# Reshaping a nanobody against a Rieske domain

This nanobody covers a patch of strands, loops and helix on a Rieske 2Fe-2S domain-containing protein from Mucilaginibacter, where hydrophobic side chains lie beside polar and charged ones. All structures and binding changes here are computed by a structure prediction model, not measured.

Target: MKGFTQIQGNIFVEPCKDCGERPVVEQQKGLFIVRCPKHDSHYQTKPGFVDINDWNLKNKVHTSLGATDTKPSKEAS

Starting nanobody: QVQLQESGGGVVGPGGSLRLACAFSGRTSGITNVAWFRQTPGEERDFVAAINFQLQLTSYGDFVEGRFTITRDNAKNTVNLQMNFLKPEDTADYYCAAKASYYGRPSIEYWGQGTQVTVSS

Computed backbone of the complex, before any changes:
Amino acid sequence: MKGFTQIQGNIFVEPCKDCGERPVVEQQKGLFIVRCPKHDSHYQTKPGFVDINDWNLKNKVHTSLGATDTKPSKEAS
Amino acid sequence: QVQLQESGGGVVGPGGSLRLACAFSGRTSGITNVAWFRQTPGEERDFVAAINFQLQLTSYGDFVEGRFTITRDNAKNTVNLQMNFLKPEDTADYYCAAKASYYGRPSIEYWGQGTQVTVSS
Repeated sequence: MKGFTQIQGNIFVEPCKDCGERPVVEQQKGLFIVRCPKHDSHYQTKPGFVDINDWNLKNKVHTSLGATDTKPSKEAS
Repeated sequence: QVQLQESGGGVVGPGGSLRLACAFSGRTSGITNVAWFRQTPGEERDFVAAINFQLQLTSYGDFVEGRFTITRDNAKNTVNLQMNFLKPEDTADYYCAAKASYYGRPSIEYWGQGTQVTVSS
């Protein structure tokens, strides 16, 4: 298993929606995954090309006008 | 739309070299990744090499063993695969593929038509 490659700070990536960590790139047998660095159970892109766009789409929060919905009171902390 | 065209395939003896090119045309501004794959009849495609433009990251399949080099030429809108020390088992159709990213939409993959590499004694 290859180690992780950091994504340079000047490249925009959404933080992991589940833990807030900046994603990393993992290489497996010549295929790439964009993933959370801490948790195997958080979103990972499908193995293949480096797909920062897919990572950003899947980890974006408050993605539309409805993203500021009626449940913020419980999550305000 | 993006169109990909491979070139540079051919017949070469063992130990020889070939240089493949993947030329992009159309709406190329969204391309973030280019890769080469190869396929022999009746088998699944094998990963050969990839380059990510955003991270400037390259990768190679294990069978490459340092013999191939993937490079990008921004001015010519091409990605090239220099193949050295070719072996008969490198005989295959070689395909380039590109992944294009567009804000707010899923990424799109594009594939070329392939170029045949034949390594024969």

Numbering runs sequentially along each chain, without an antibody scheme. Every mutation is in the binder, and each mutant is built on and compared with the best design so far.

## N33W and Y102S

In CDR1, N33 rests against the target's F49 and V50 and hydrogen-bonds to the V50 backbone. Y102, in CDR3, grazes target N53. If the starting design acquires N33W and Y102S, which way does binding move?

Prediction: Downward, most likely. The model cannot place this mutant confidently. Tryptophan may be too bulky to stand in for asparagine, though either mutation could be responsible.

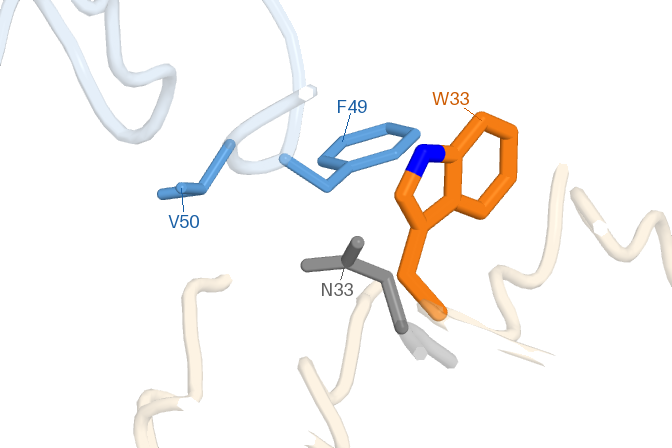
N33W beside target F49 and V50, with the old side chain gray, the new one orange and target residues blue. These views use one predicted model apiece and draw its polar contacts as dashes; the description keeps to bonds found in a majority of the models.

## A35G and Y102S

A35, in CDR1, sits against target F49, while Y102 has only its light contact with target N53. How would A35G with Y102S change the interaction?

Prediction: It would strengthen it greatly, and both mutations carry forward. G35 only brushes F49, and S102 still grazes N53. Binder A50 now meets F49, while binder E109 loses it. Removing a methyl group may let the ring settle differently, although the two mutations cannot be separated. Since Y102S is tolerated here, N33W looks the likelier cause of the earlier loss.

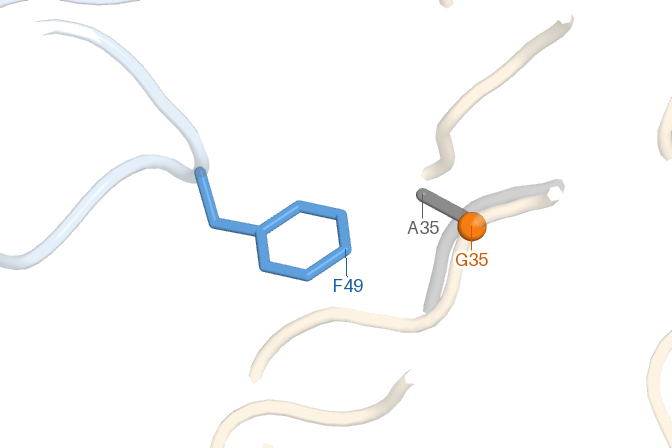
A35G next to target F49.

## K99L

K99, in CDR3, lies against the target's F49 and D51 and forms a salt bridge with D51. Does K99L disrupt the association?

Prediction: No, association is promoted, and K99L is kept. Leucine gives up the salt bridge but still contacts both residues. A hydrophobic side chain beside the F49 ring seems to be worth more than the charge pair.

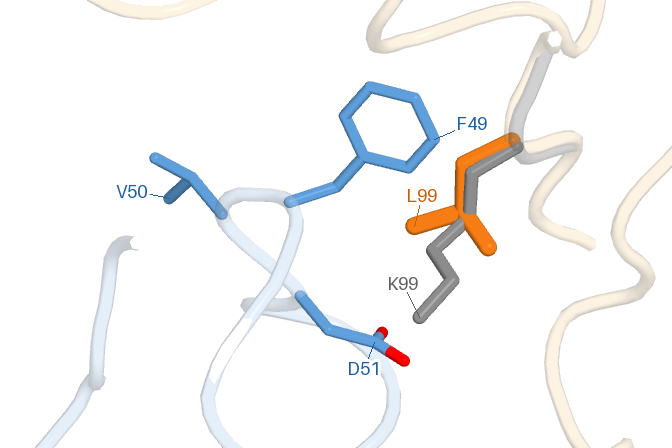
K99L with target F49, V50 and D51.

## V34M and N52D

V34, in CDR1, skims target F49, and N52, in CDR2, leans on target V50. Would V34M with N52D hurt the binder's grip?

Prediction: No, binding should hold steady, so neither is adopted. Both contacts persist, perhaps because position 34 is marginal to the interface and aspartate is shaped much like asparagine.

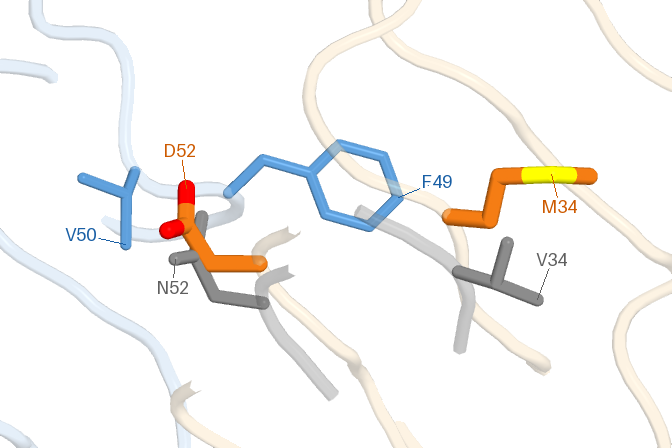
N52D and V34M near target F49 and V50.

## S59D and S107T

S59, in CDR2, touches the target's G30 and F32 and hydrogen-bonds to Q27 and the G30 backbone. S107, in CDR3, hydrogen-bonds to target D51 and N53. Would S59D with S107T help or hurt?

Prediction: Hurt, and badly. D59 keeps serine's hydrogen bonds, while T107 keeps the one to D51 but loses the one to N53. Framework residue F47 also leaves target L31. The cost may come from partly burying a charge at 59, from the lost bond, or both.

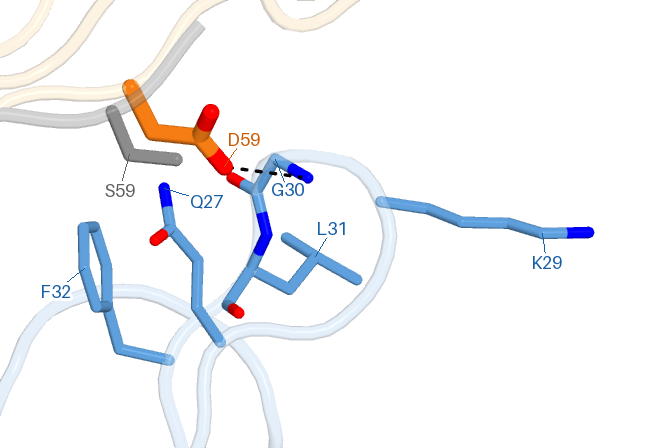
S59D with target Q27, K29, G30, L31 and F32.

## L55K and A97I

L55, in CDR2, contacts target I7, and A97, in CDR3, contacts target F49. If the best design so far gains L55K and A97I, where does binding go?

Prediction: Sharply downward, with no reliable bound structure. Lysine would bring a charge to a hydrophobic contact, and isoleucine could crowd F49. Either might be enough.

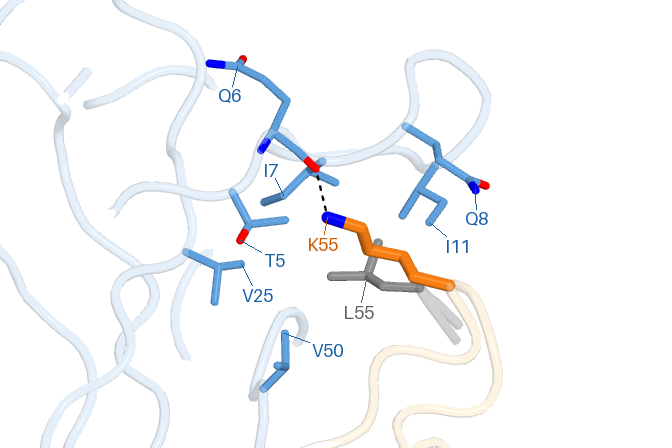
L55K among target residues including I7, I11, V25 and V50.

## A50G and S59K

A50, in CDR2, supports target F49, and S59 hydrogen-bonds to target Q27 and G30. What would A50G with S59K do to the interaction?

Prediction: It would weaken it. G50 has no consistent target contact, and K59 touches F32 but makes neither hydrogen bond. Binder F47 shifts from target L31 to F32. Each mutation removes a contact, so both may contribute.

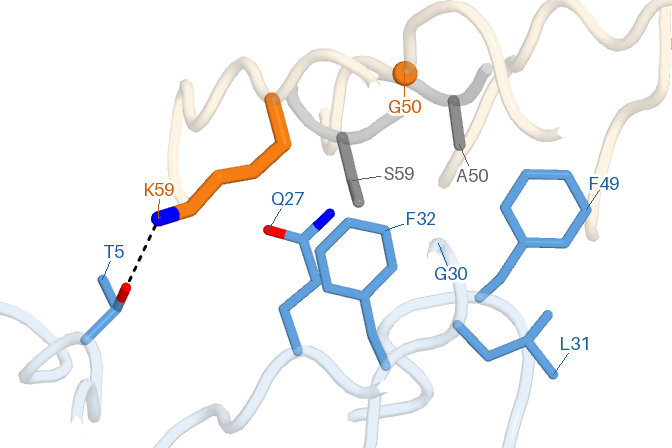
S59K and A50G with target residues including Q27, G30, F32 and F49.

## G35T

G35 has no side chain and only brushes target F49. Does G35T disrupt the association?

Prediction: Yes, the modelled association weakens. Threonine also touches F49 only lightly, but binder A50 trades that ring for target F32 and binder E109 returns to F49. This partly undoes the rearrangement seen with A35G and Y102S, suggesting that the ring prefers empty space at 35.

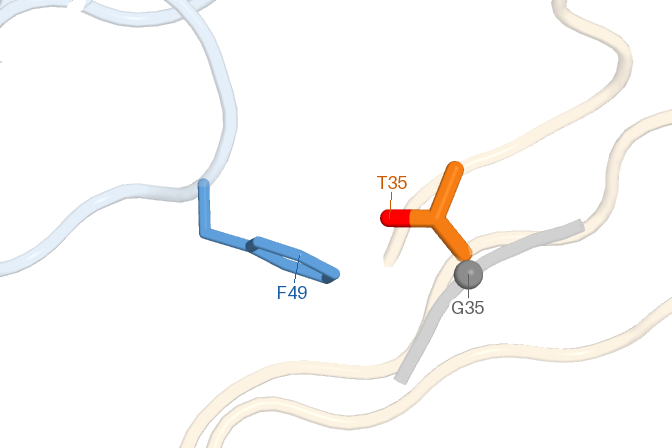
G35T beside target F49.

## Q54D and L55K

Q54, in CDR2, makes glancing contact with the target's I11, V50 and I52, while L55 rests on I7. Would Q54D with L55K hurt the grip?

Prediction: Yes, it would weaken binding greatly, and the model finds no convincing complex. Two charges now sit where the target offers hydrophobic side chains. Both mutants carrying L55K fare very poorly, which casts suspicion on it, though it never appears alone.

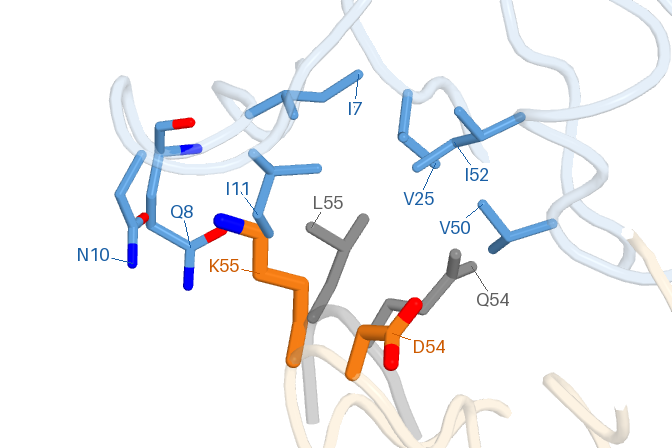
L55K and Q54D, laid onto the earlier design's pose, with target residues including I7, I11, V50 and I52.

## S59M

S59 fits against target G30 and F32, with hydrogen bonds to Q27 and the G30 backbone. Would S59M alone help or hurt?

Prediction: Hurt. Methionine reaches target F32 and V50 but loses both hydrogen bonds, and binder N33 and L55 stop packing against target V50 and I7, respectively. Alongside the aspartate and lysine mutants, this suggests that the site wants something small, polar and uncharged.

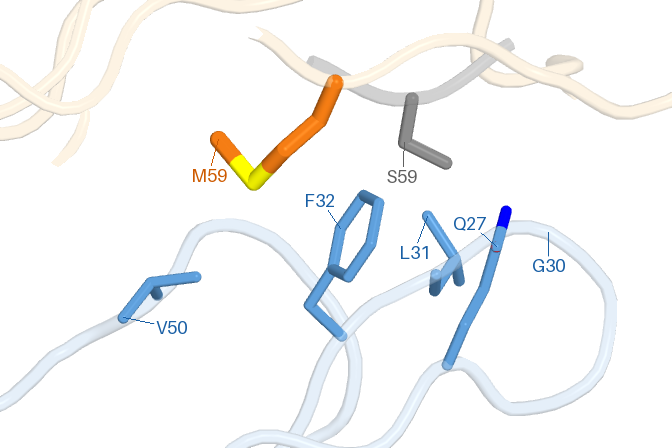
S59M with target Q27, G30, L31, F32 and V50.

## N33R and Y103V

N33 contacts target F49 and V50, bonding to the V50 backbone, and Y103, in CDR3, hydrogen-bonds to target K60. With N33R and Y103V, which way does binding move?

Prediction: Steeply downward, and the binder's placement becomes uncertain. Valine cannot make tyrosine's hydrogen bond, and arginine, like tryptophan before it, may be too large for position 33.

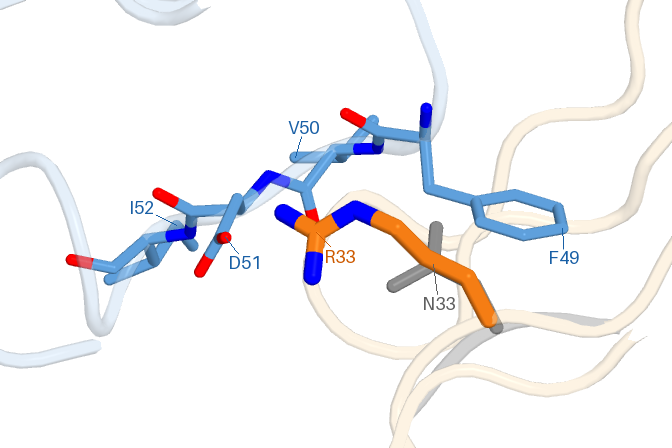
N33R, laid onto the earlier design's pose, with target F49, V50, D51 and I52.

## T58S and L99V

T58, in CDR2, lightly touches target Q27 and F32, while L99 spans target F49 and D51. How would T58S with L99V change the interaction?

Prediction: It would weaken it greatly. S58 grazes only F32, and V99 keeps F49 but loses D51. Binder N33 stops packing on target V50, and binder A97 on F49. Valine is probably too short to fill leucine's place, though T58S may contribute.

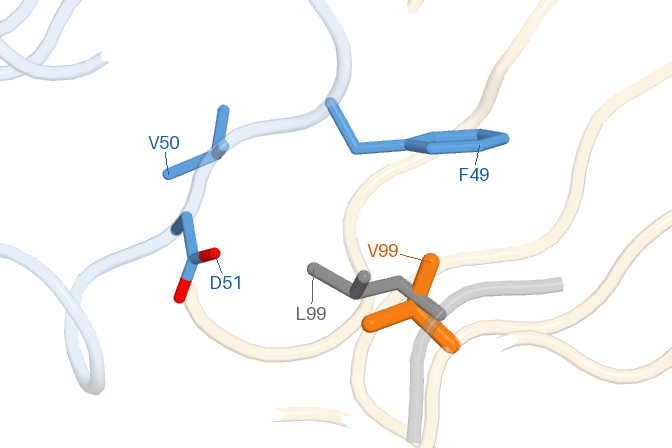
L99V with target F49, V50 and D51.

## Q56G and L57I

In CDR2, Q56 has no lasting target contact, and the binder's L57 lies against target T5 and F32. Does Q56G with L57I disrupt the association?

Prediction: No, association improves, and both mutations carry forward. G56 makes no steady contact either, and I57 keeps only F32. Framework residue F37 picks up target F49, but it also does so in several weaker mutants, and binder Y103 loses its bond to target K60. The contacts do not explain the gain, although glycine might relax the loop.

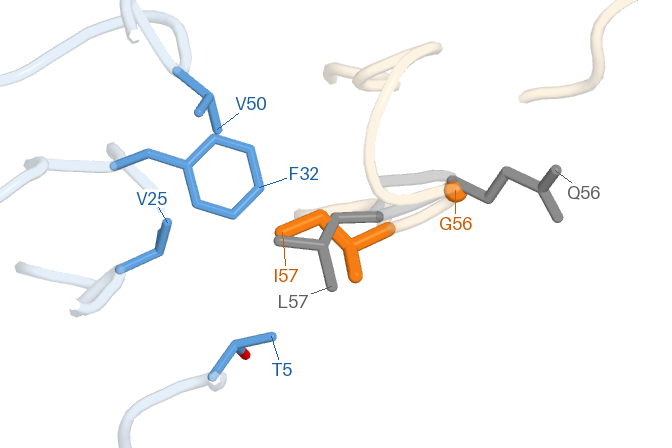
L57I and Q56G with target T5, V25, F32 and V50.

## G104E

G104, in CDR3, just reaches the target's L57, on a helix. Would G104E hurt the grip?

Prediction: No, binding should stay about the same, so glycine remains. E104 forms a salt bridge with target K60, and binder S102 gains a backbone hydrogen bond to target N53. However, binder S107 loses its bond to N53 and binder F37 leaves target F49, so the changes may cancel.

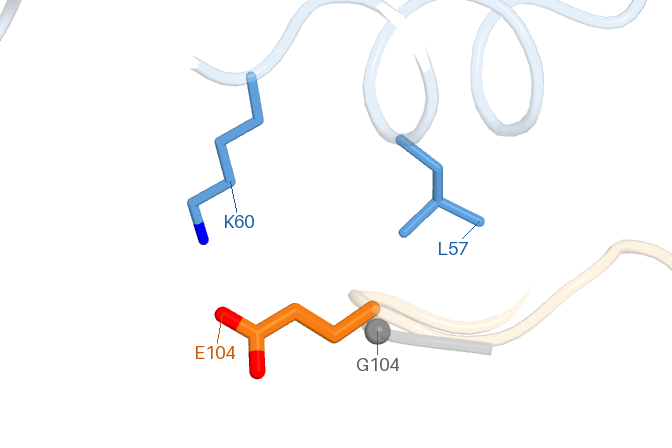
G104E with target L57 and K60.

## A50S

The methyl group of A50 sits against target F49. Would A50S help or hurt?

Prediction: Hurt. Serine still touches F49, and binder S59 gains a hydrogen bond to target Q27, yet the mutant falls behind. A hydroxyl probably pays to shed water beside the ring. With the glycine mutant in mind, this position seems to want a small, nonpolar side chain.

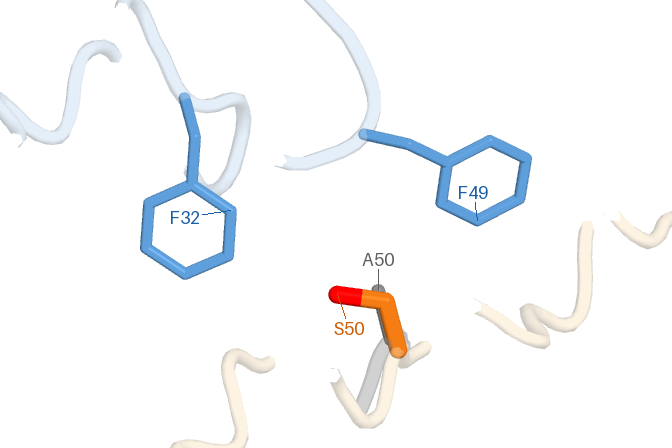
A50S near target F32 and F49.

## S101R and R105H

In CDR3, S101 touches target N53, and R105 hydrogen-bonds to it through its own backbone. With S101R and R105H, where does binding go?

Prediction: Probably nowhere; it stays flat, and neither is kept. Both contacts survive, and binder T58 adds a backbone hydrogen bond to target Q27. A backbone bond needs no particular side chain, which may explain the tolerance at 105.

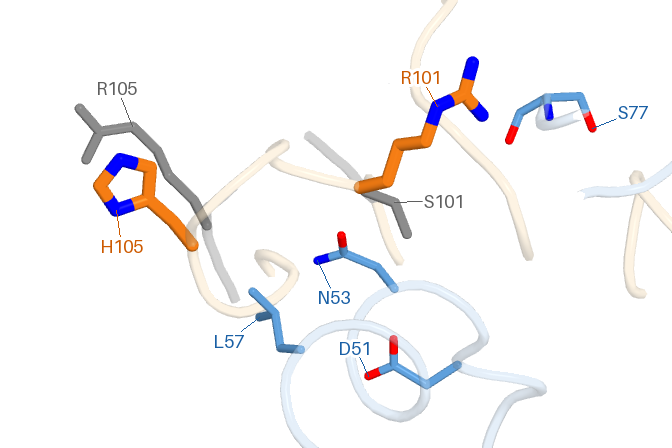
S101R and R105H with target D51, N53, L57 and S77.

## The resulting design

The best design overall carries A35G, Q56G, L57I, K99L and Y102S. Its interface is modelled confidently, and it is predicted to bind far better than the starting nanobody.

Final sequence: QVQLQESGGGVVGPGGSLRLACAFSGRTSGITNVGWFRQTPGEERDFVAAINFQLGITSYGDFVEGRFTITRDNAKNTVNLQMNFLKPEDTADYYCAALASSYGRPSIEYWGQGTQVTVSS

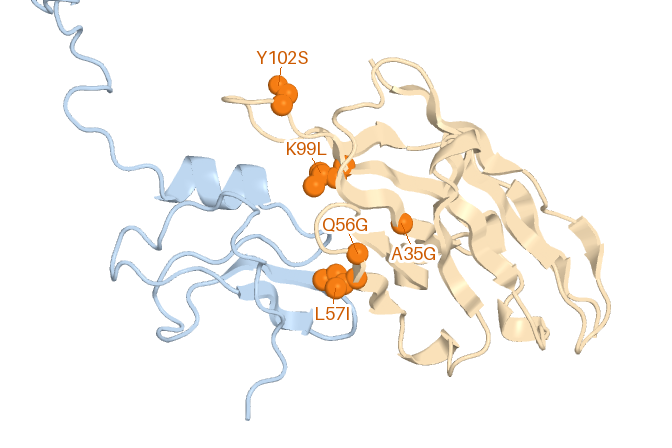
The final complex, with the target pale blue, the binder pale orange and side chains that differ from the start as orange spheres.

## What this target wants

The predictions favor a close, largely nonpolar pocket around target F49, lined by binder N33, F37, A50, A97 and L99. They prefer glycine to threonine at 35, alanine to serine at 50 and leucine to lysine at 99. Shortening 99 to valine or enlarging 97 looks risky, though each was tried only with another mutation.

Around that pocket, the favored binder has compact polar residues: N33 bonds to the target's V50 backbone, S59 to its G30 backbone, and S107 to its D51 and N53. Hydrophobic residues complete the interface, with binder F47 on target G30 and L31, L55 on I7, and I57 on F32.

The modelled results argue against bulk at binder position 33, larger or charged residues at 59, and charges at 54 and 55. Positions 34, 52, 101, 104 and 105 appear more forgiving. Across these mutants, a good fit around F49 seems to matter more for predicted binding than a salt bridge does.